The target was a muconolactone isomerase domain-containing protein from the Bacteroidota/Chlorobiota group: MVEFGLPAVFTEDFVRLIPRQRDFVNRLLAEGKIKSYSLAMDRSRVWVVFAATSEYEVMESIGQFPLVEYMTPNIMELAFHNAQDMVLQFSMN

The starting binder was a nanobody, numbered here sequentially along its chain: QVQLQESGGGSVQAGGSLTLSCAASGYTLSKYLSGWFRQAPGKENEGVAAILGKKGITTYADSVKGRFTISRDNAKDTVYLRMNSLKPEDTAIYYCASSGLDYETLEPKYYWGQGTQVTVSS

Backbone model:
């Protein structure tokens, strides 16, 4: 899991990159490289659960984030991750 | 144009030390992931060490933990690999690499140096 600190003020340059960040993260979700991402209600933090074989793989993905220079990552290896399974084609939306 | 130039390779006896350098031009190393890969004869490329972002978060391959140290001089756009307690198994061509994203196309960008030979004799 990676916890990201976000800046207190979203500058114009930051906001301009949000669509590219969203598109990249959605690609990672579709490819199965990340399991989930969540934004805090106060927009101070994002949490991303990576499906990766090494810390290097996680760092490579983070380094490609359009917003990487505005984010402060903290990488934590999980002993386990339990989440509600996605039900294919029956109750997904 | 982005260029990565390695230096500091050579021959050393087992138990010895070497420090590799990688100088970047046309690229700000401190913003992105940069690091070292190696390729031994007849083997695939192996990631050795990497350093990420302004805070310099590091990771190492298990085979080099405790022996190798990656560091970066942001003023010179240079990344270093300090290799201690070298073993014959560390013999390889060492490549400096950096990765990022083309924000216009959302395609990964990878930059590689030419490689520097490290030879560790018994």
């Amino acid at each position: 899991m990676v916890e990201f600190g976000l800046p207190a003020v979203f500058t114009e340059d930051f906001v301009r990159l949000i669509p590219r960040q969203r598109d990249f993260v959605n690609r990672l979700l579709a490819e199965g490289k990340i399991k989930s991402y969540s934004l805090a209600m106060d927009r101070s933090r994002v949490w991303v659960v990576f499906a990766a074989t090494s810390e290097y793989e996680v760092m490579e993905s983070i380094g490609q984030f359009p917003l990487v220079e505005y984010m402060t990552p903290n990488i934590m290896e999980l002993a386990f991750h339990n989440a509600q399974d996605m039900v294919l084609q029956f109750s997904m939306n | 144009q982005v260029q990565l130039q390695e230096s500091g390779g050579g021959s050393v006896q087992a138990g010895g030390s070497l420090t590799l350098s990688c100088a970047a031009s046309g690229y700000t190393l401190s913003k992105y992931l940069s690091g070292w890969f190696r390729q031994a004869p007849g083997k695939e490329n192996e990631g050795v060490a990497a350093i990420l972002g302004k805070k310099g978060i590091t990771t190492y391959a298990d085979s080099v933990k405790g022996r190798f140290t990656i560091s970066r001089d942001n003023a010179k756009d240079t990344v270093y690999l300090r290799m201690n307690s070298l073993k014959p198994e560390d013999t390889a061509i060492y490549y400096c690499a950096s990765s990022g994203l083309d924000y216009e196309t959302l395609e990964p960008k990878y930059y590689w140096g030419q490689g520097t030979q490290v030879t560790v004799s018994s």

All structures and outcomes below were predicted by computer, not measured in an experiment.

## Trial 1: all three CDRs

The first trial combined L33→F in the binder's CDR1, T59→R in CDR2 and Y110→N in CDR3. The starting design had no reliable placement on the target, so the old residues had no known partners. In the modelling, these replacements appeared to compromise binding. The variant also failed to settle into a dependable position, leaving no contacts to explain the result. The starting design remained the parent sequence.

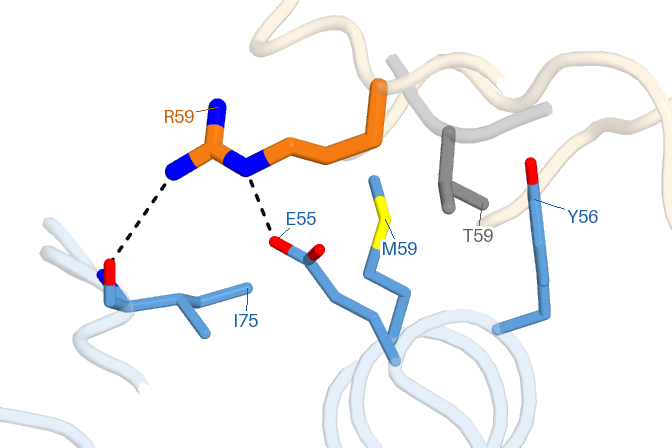
T59→R near target E55, Y56, M59 and I75, with the old side chain in gray, the new one in orange and the target's residues in blue. Throughout, dashed lines are the polar contacts of just the one model drawn; the discussion ignores those that don't recur across predictions.

## Trial 2: position 33

Next came L33→F alone, again with no known contacts for the leucine. This replacement was predicted to be highly beneficial, and it was carried forward. The binder now docked convincingly, with F33 against the target's helical residues Y56, M59 and E60. A broad, flat ring probably covered this surface better than leucine could. In hindsight, one or both of the other replacements in trial 1 had masked the benefit.

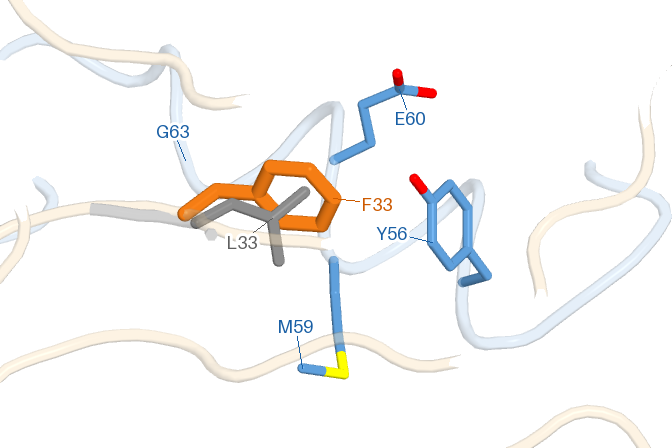
L33→F with target Y56, M59, E60 and G63.

## Trial 3: along CDR3

This trial made S99→A, L101→Y and Y110→R. The binder's S99 had grazed target E60, G63 and Q64, L101 had rested on target P66, and Y110 had packed against and hydrogen-bonded to target E60. The set was predicted to enhance affinity and joined the parent sequence.

A99 settled against Q64, Y101 stayed on P66, and R110 lay along E60 and Q64. The binder's unchanged Y103 also gained contact with target L17 and a hydrogen bond to the P66 backbone. The loop as a whole may have seated better, though no single replacement could be credited.

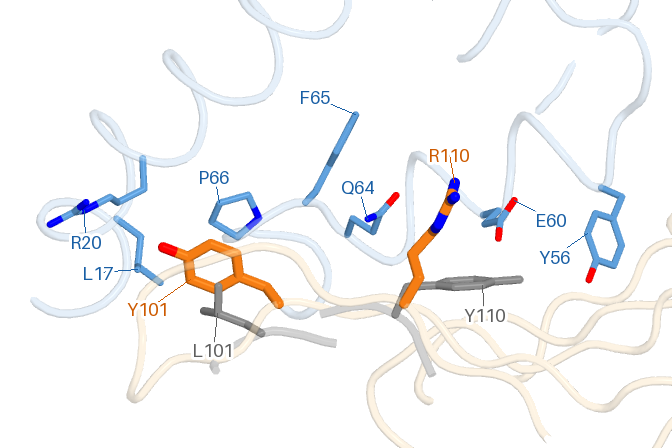
L101→Y and Y110→R with target residues including L17, E60, Q64 and P66.

## Trial 4: position 59

T59→Y replaced a CDR2 threonine that hydrogen-bonded to target E55 and packed against E55, Y56 and M59. According to the prediction, the variant bound about as well as the parent sequence, and it was not kept. Tyrosine retained the packing but lost the hydrogen bond. Elsewhere, binder A50 reached target M59, and the backbone of binder K109 hydrogen-bonded to target Q64. Either these gains compensated or the original bond contributed little.

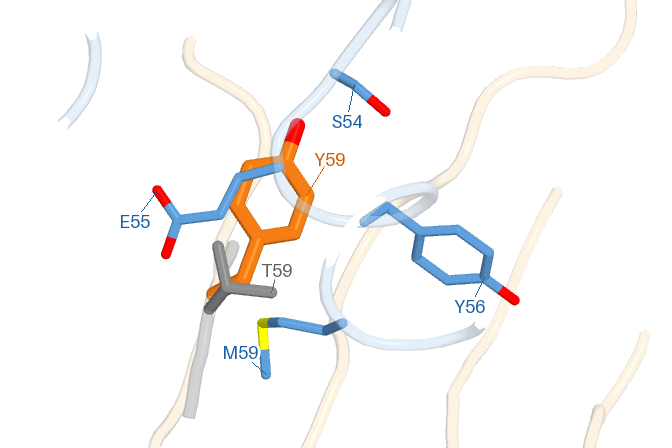
T59→Y with target E55, Y56 and M59.

## Trial 5: CDR1 and CDR2

Here F33→V accompanied L52→Y and T58→I. The binder's F33 had covered target Y56, M59 and E60, L52 had leaned on target M59 and I62, and T58 had only brushed M59. Binding appeared to suffer badly in the model, so the parent sequence stood. The variant no longer had a reliable placement. Given trial 2, losing the ring at 33 was a likely cause, although tyrosine may also have crowded the space at 52.

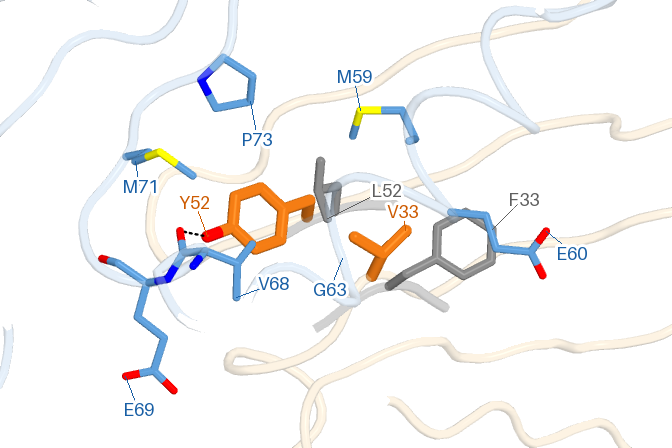
L52→Y and F33→V with target residues including M59, E60, G63 and V68.

## Trial 6: positions 32, 52 and 103

The replacements were Y32→H, L52→G and Y103→M. The binder's Y32 had lightly touched target G63 and V68, L52 had packed on target M59 and I62, and Y103 had met target L17 while hydrogen-bonding to the P66 backbone. The combination was predicted to be very detrimental and was discarded.

H32 only skimmed G63, G52 barely reached M59, and M103 kept L17 without the hydrogen bond. Binder R110 also slipped off target Q64. Glycine removes a hydrophobic side chain and loosens the backbone, which made position 52 a plausible but unproven culprit.

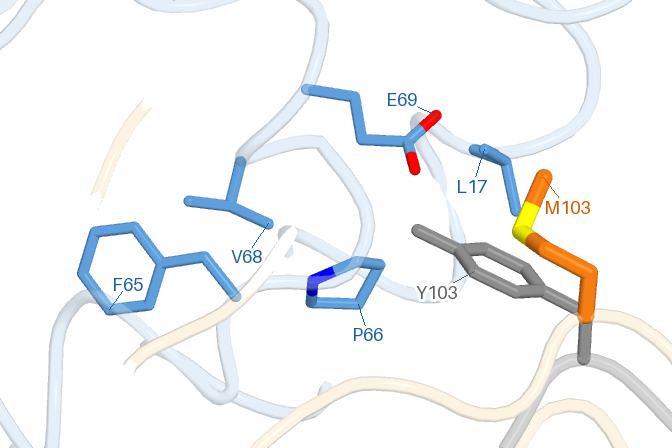
Y103→M with target L17, F65, P66, V68 and E69.

## Trial 7: positions 103 and 110

Y103→L was paired with R110→Y. The tyrosine had contacted target L17 and the P66 backbone, while the arginine had lain along target E60 and Q64. The pair was predicted to leave affinity about unchanged and was not adopted.

L103 held on to L17 without the backbone hydrogen bond, Y110 regained its hydrogen bond to E60, and binder Y101 picked up target F65. Gains and losses may have balanced. The bond from 103 looked dispensable, suggesting that its loss alone did not explain trial 6.

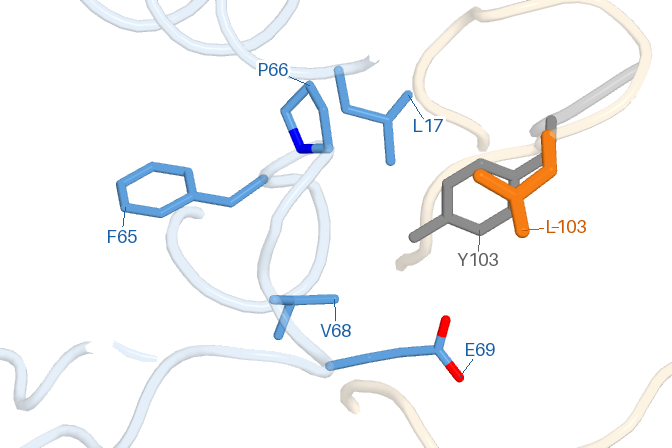
Y103→L with target L17, F65, P66, V68 and E69.

## Trial 8: position 107

E107→D shortened a CDR3 glutamate that made only glancing contact with target R27. The variant was predicted to bind much like the parent sequence, which stayed in place. D107 had no lasting contact with the target, though the backbone of binder K109 hydrogen-bonded to target Q64. Despite their opposite charges, E107 and R27 had probably contributed little as a pair.

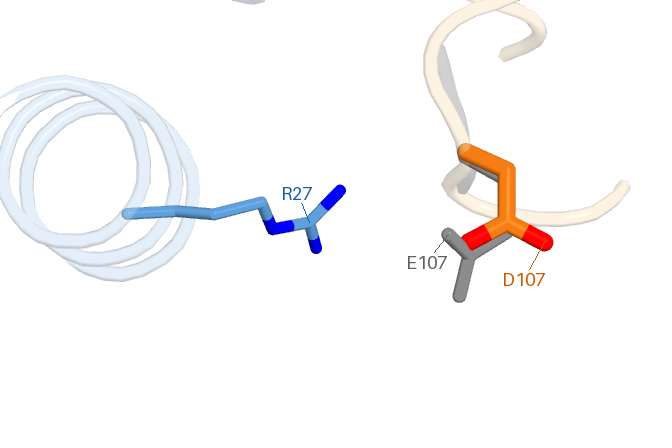
E107→D with target R27.

## Trial 9: positions 58, 100 and 103

This trial combined T58→I, G100→L and Y103→R. The binder's T58 had brushed target M59, G100 had brushed target G63 and Q64, and Y103 had engaged target L17 and the P66 backbone. In the modelling, the trio appeared to boost binding, and all three were carried forward.

I58 and L100 remained marginal, but R103 traded the tyrosine's contacts for salt bridges with target D13 and E69. Arginine's long, positively charged side chain suits such an acidic patch, making it the likeliest contributor. It was not tested alone, however, and other contacts appeared too, including binder I57 on target M59 and binder A99 on target E60.

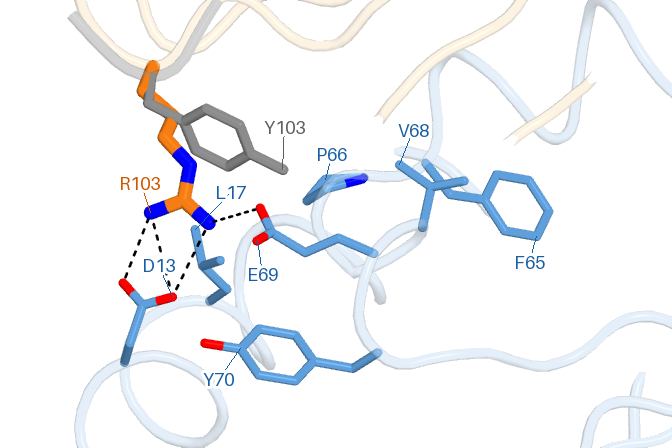
Y103→R with target residues including D13, L17, P66 and E69.

## Trial 10: positions 31, 51 and 57

K31→R came with I51→F and I57→F. The binder's K31 had formed a salt bridge with target E69, I51 had grazed target M59, and I57 had packed on target M59 and P73. These replacements were predicted to be detrimental and were dropped.

F51 stayed peripheral, while F57 extended its reach to target N74 and I75. R31, despite keeping the positive charge, made no steady contact, and binder R103 lost its bridge to target D13. The added packing, including binder Y32 on E69, apparently could not offset the lost charge pairing.

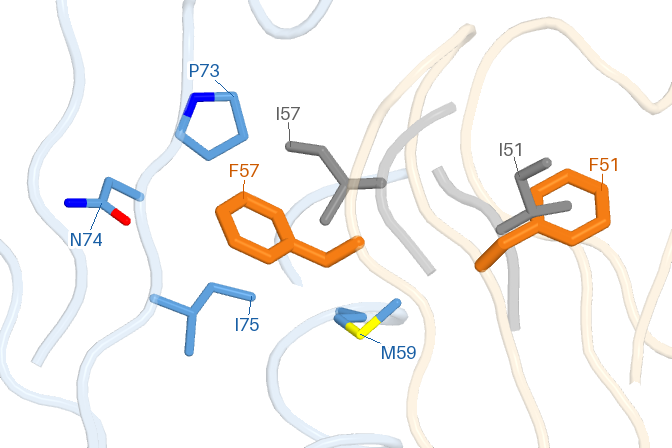
I57→F and I51→F with target M59, P73, N74 and I75.

## Trial 11: positions 33, 50 and 103

The next set was F33→Y, A50→T and R103→I. The binder's F33 had sat on target Y56, M59 and E60, A50 had touched Y56, and R103 had bridged target D13 and E69. Predicted affinity fell sharply, and the parent sequence was retained.

Y33 hydrogen-bonded to the Y56 backbone instead of packing on that residue, T50 still touched Y56, and I103 had no stable partner. Binder I57 also left target M59. Losing the salt bridges probably hurt, and the added hydroxyls may have disturbed the fit around Y56.

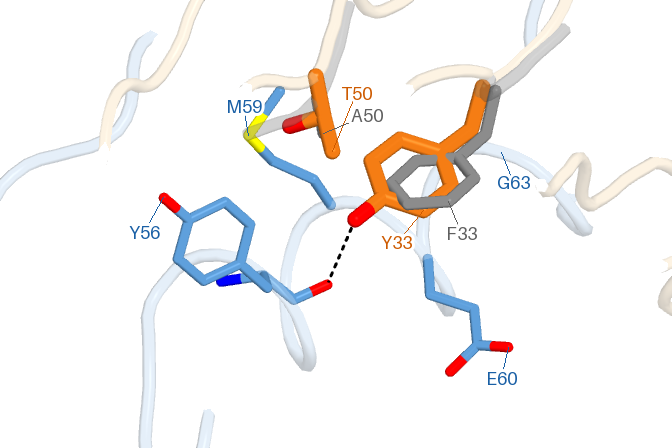
F33→Y and A50→T with target Y56, M59, E60 and G63.

## Trial 12: position 57

I57→R put a charge in place of the CDR2 isoleucine resting on target M59 and P73. According to the prediction, the variant bound about the same as the parent sequence, so isoleucine stayed. R57 formed a salt bridge with target E55, packed on target M59 and I75, and hydrogen-bonded to the I75 backbone. However, it left P73, and binder T59 lost its hydrogen bond to E55. This looked like an exchange of interactions with no net gain.

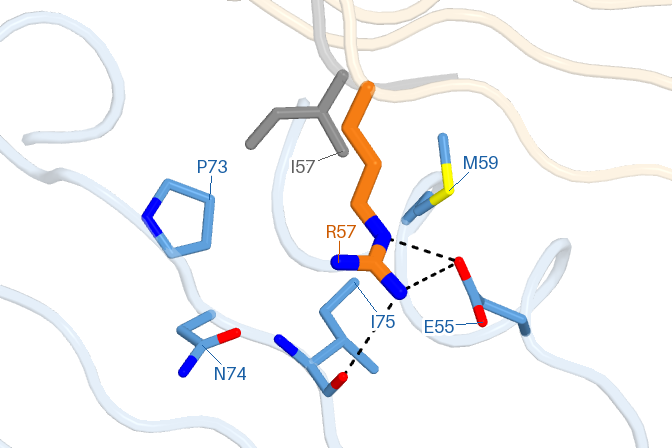
I57→R with target E55, M59, P73, N74 and I75.

## Trial 13: positions 59 and 110

T59→L was tried with R110→V. The threonine had packed on target E55, Y56 and M59 and hydrogen-bonded to E55, while the arginine formed a salt bridge with target E60 in this parent sequence. Modelled binding appeared severely compromised, and neither replacement was kept.

Both new residues preserved the packing but lost the polar interactions. Binder F33 also came off Y56 as binder F37 and V48 made contact with it, suggesting a shifted interface. Since trial 4 had tolerated losing the threonine's hydrogen bond, the likelier causes were this shift or leaving E60 without a polar partner at 110.

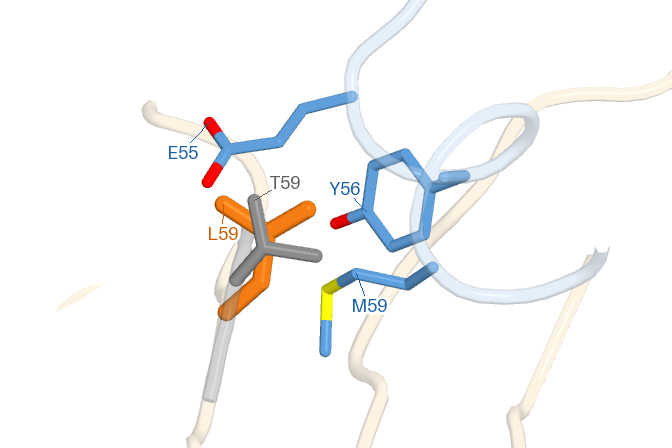
T59→L with target E55, Y56 and M59.

## Trial 14: position 101

Y101→E replaced a CDR3 tyrosine that now packed on target R20 and P66. The replacement was predicted to be detrimental and was set aside. E101 kept contact with P66 and gained a salt bridge with R20, but binder R103 lost its bridge to target D13. The new charge pair probably could not repay the cost of removing water from a carboxylate beside a largely nonpolar patch.

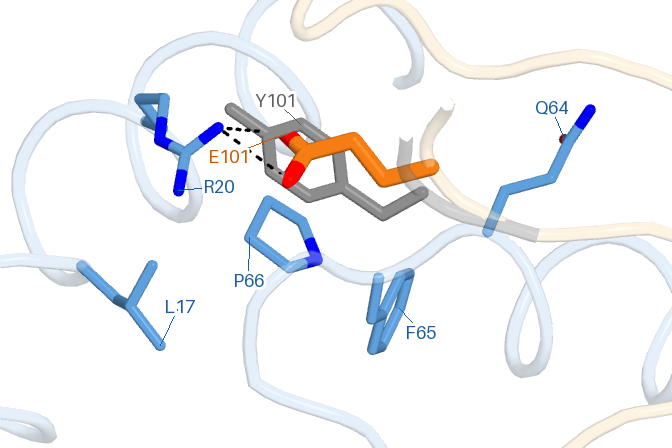
Y101→E with target L17, R20, Q64, F65 and P66.

## Trial 15: positions 100 and 101

L100→I was combined with Y101→F. The leucine had only skimmed target G63 and Q64, and the tyrosine had rested on target R20 and P66. The pair was predicted to enhance affinity and entered the parent sequence.

I100 remained on the margin, while F101 left R20 and nestled against target L17, F65 and P66. Without a hydroxyl, the ring probably suited this hydrophobic cluster better, although the branched isoleucine may also have helped shape the loop.

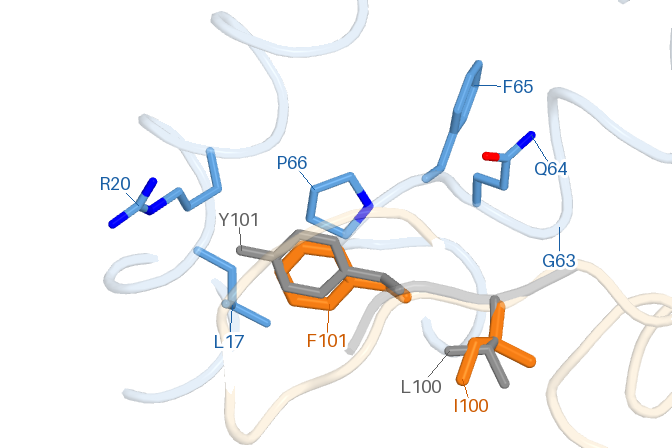
Y101→F and L100→I with target residues including L17, R20, F65 and P66.

## Trial 16: positions 33, 100 and 103

This trial made F33→L, I100→R and R103→Y. The binder's F33 had covered target Y56, M59 and E60, and I100 had grazed target G63 and Q64. R103 had bridged target D13 and E69, while sitting close to the like-charged target R16. The variant was predicted to bind far worse than the parent sequence and was discarded.

L33 did not reach Y56, R100 stayed marginal, and Y103 returned to target L17 and the P66 backbone. Binder Y32, T59 and A99 also lost packing. Giving up both the ring at 33 and the salt bridges at 103 was the likely cause, consistent with trials 2 and 9.

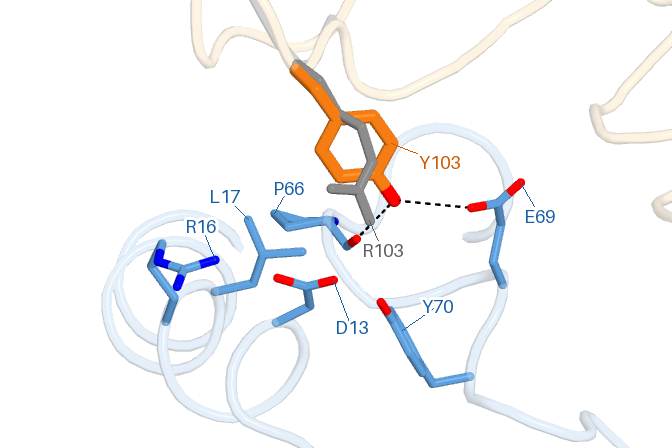
R103→Y with target residues including D13, R16, L17, P66 and E69.

## What the predictions favor

The best design came from trial 15 and carried L33→F, T58→I, S99→A, G100→I, L101→F, Y103→R and Y110→R. It had a confidently modelled interface and was predicted to bind far better than the start.

Its sequence was: QVQLQESGGGSVQAGGSLTLSCAASGYTLSKYFSGWFRQAPGKENEGVAAILGKKGIITYADSVKGRFTISRDNAKDTVYLRMNSLKPEDTAIYYCASAIFDRETLEPKRYWGQGTQVTVSS

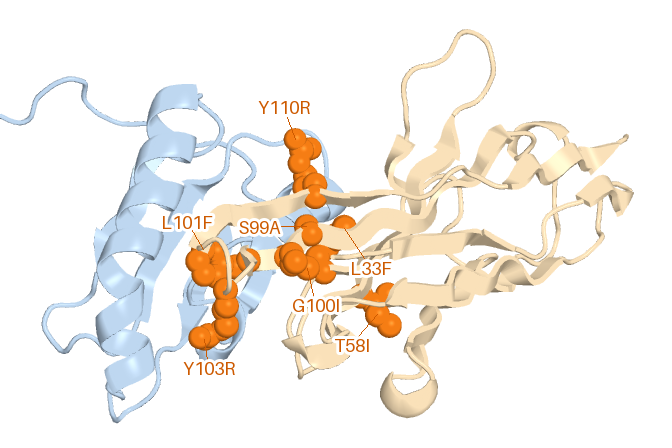
The final complex, with the target in pale blue, the binder in pale orange and side chains that differ from the start as orange spheres.

Above all, the predictions favor phenylalanine at binder position 33, against target Y56, M59 and E60. This was the only improvement traced to a single replacement. Binder A50, L52, I57 and T59 extended the packing along that helix, with 57 also accepting arginine and 59 tyrosine.

In CDR3, the predictions favor a hydrophobic ring at 101 for target L17, F65 and P66, and arginine at 103 for target D13 and E69, which binder K31 also engaged. Position 110 seemed to need a long side chain with a polar tip, arginine or tyrosine, for target E60. Binder A99 and P108 packed against target Q64, and binder L106 against target R20.

The predictions argue against glutamate at binder position 101 and, less firmly because these changes came in combinations, against shrinking 33 or 52, swapping the lysine at 31, or replacing the arginines at 103 and 110 with short hydrophobic residues. A new salt bridge did not help when it came at the expense of existing interactions.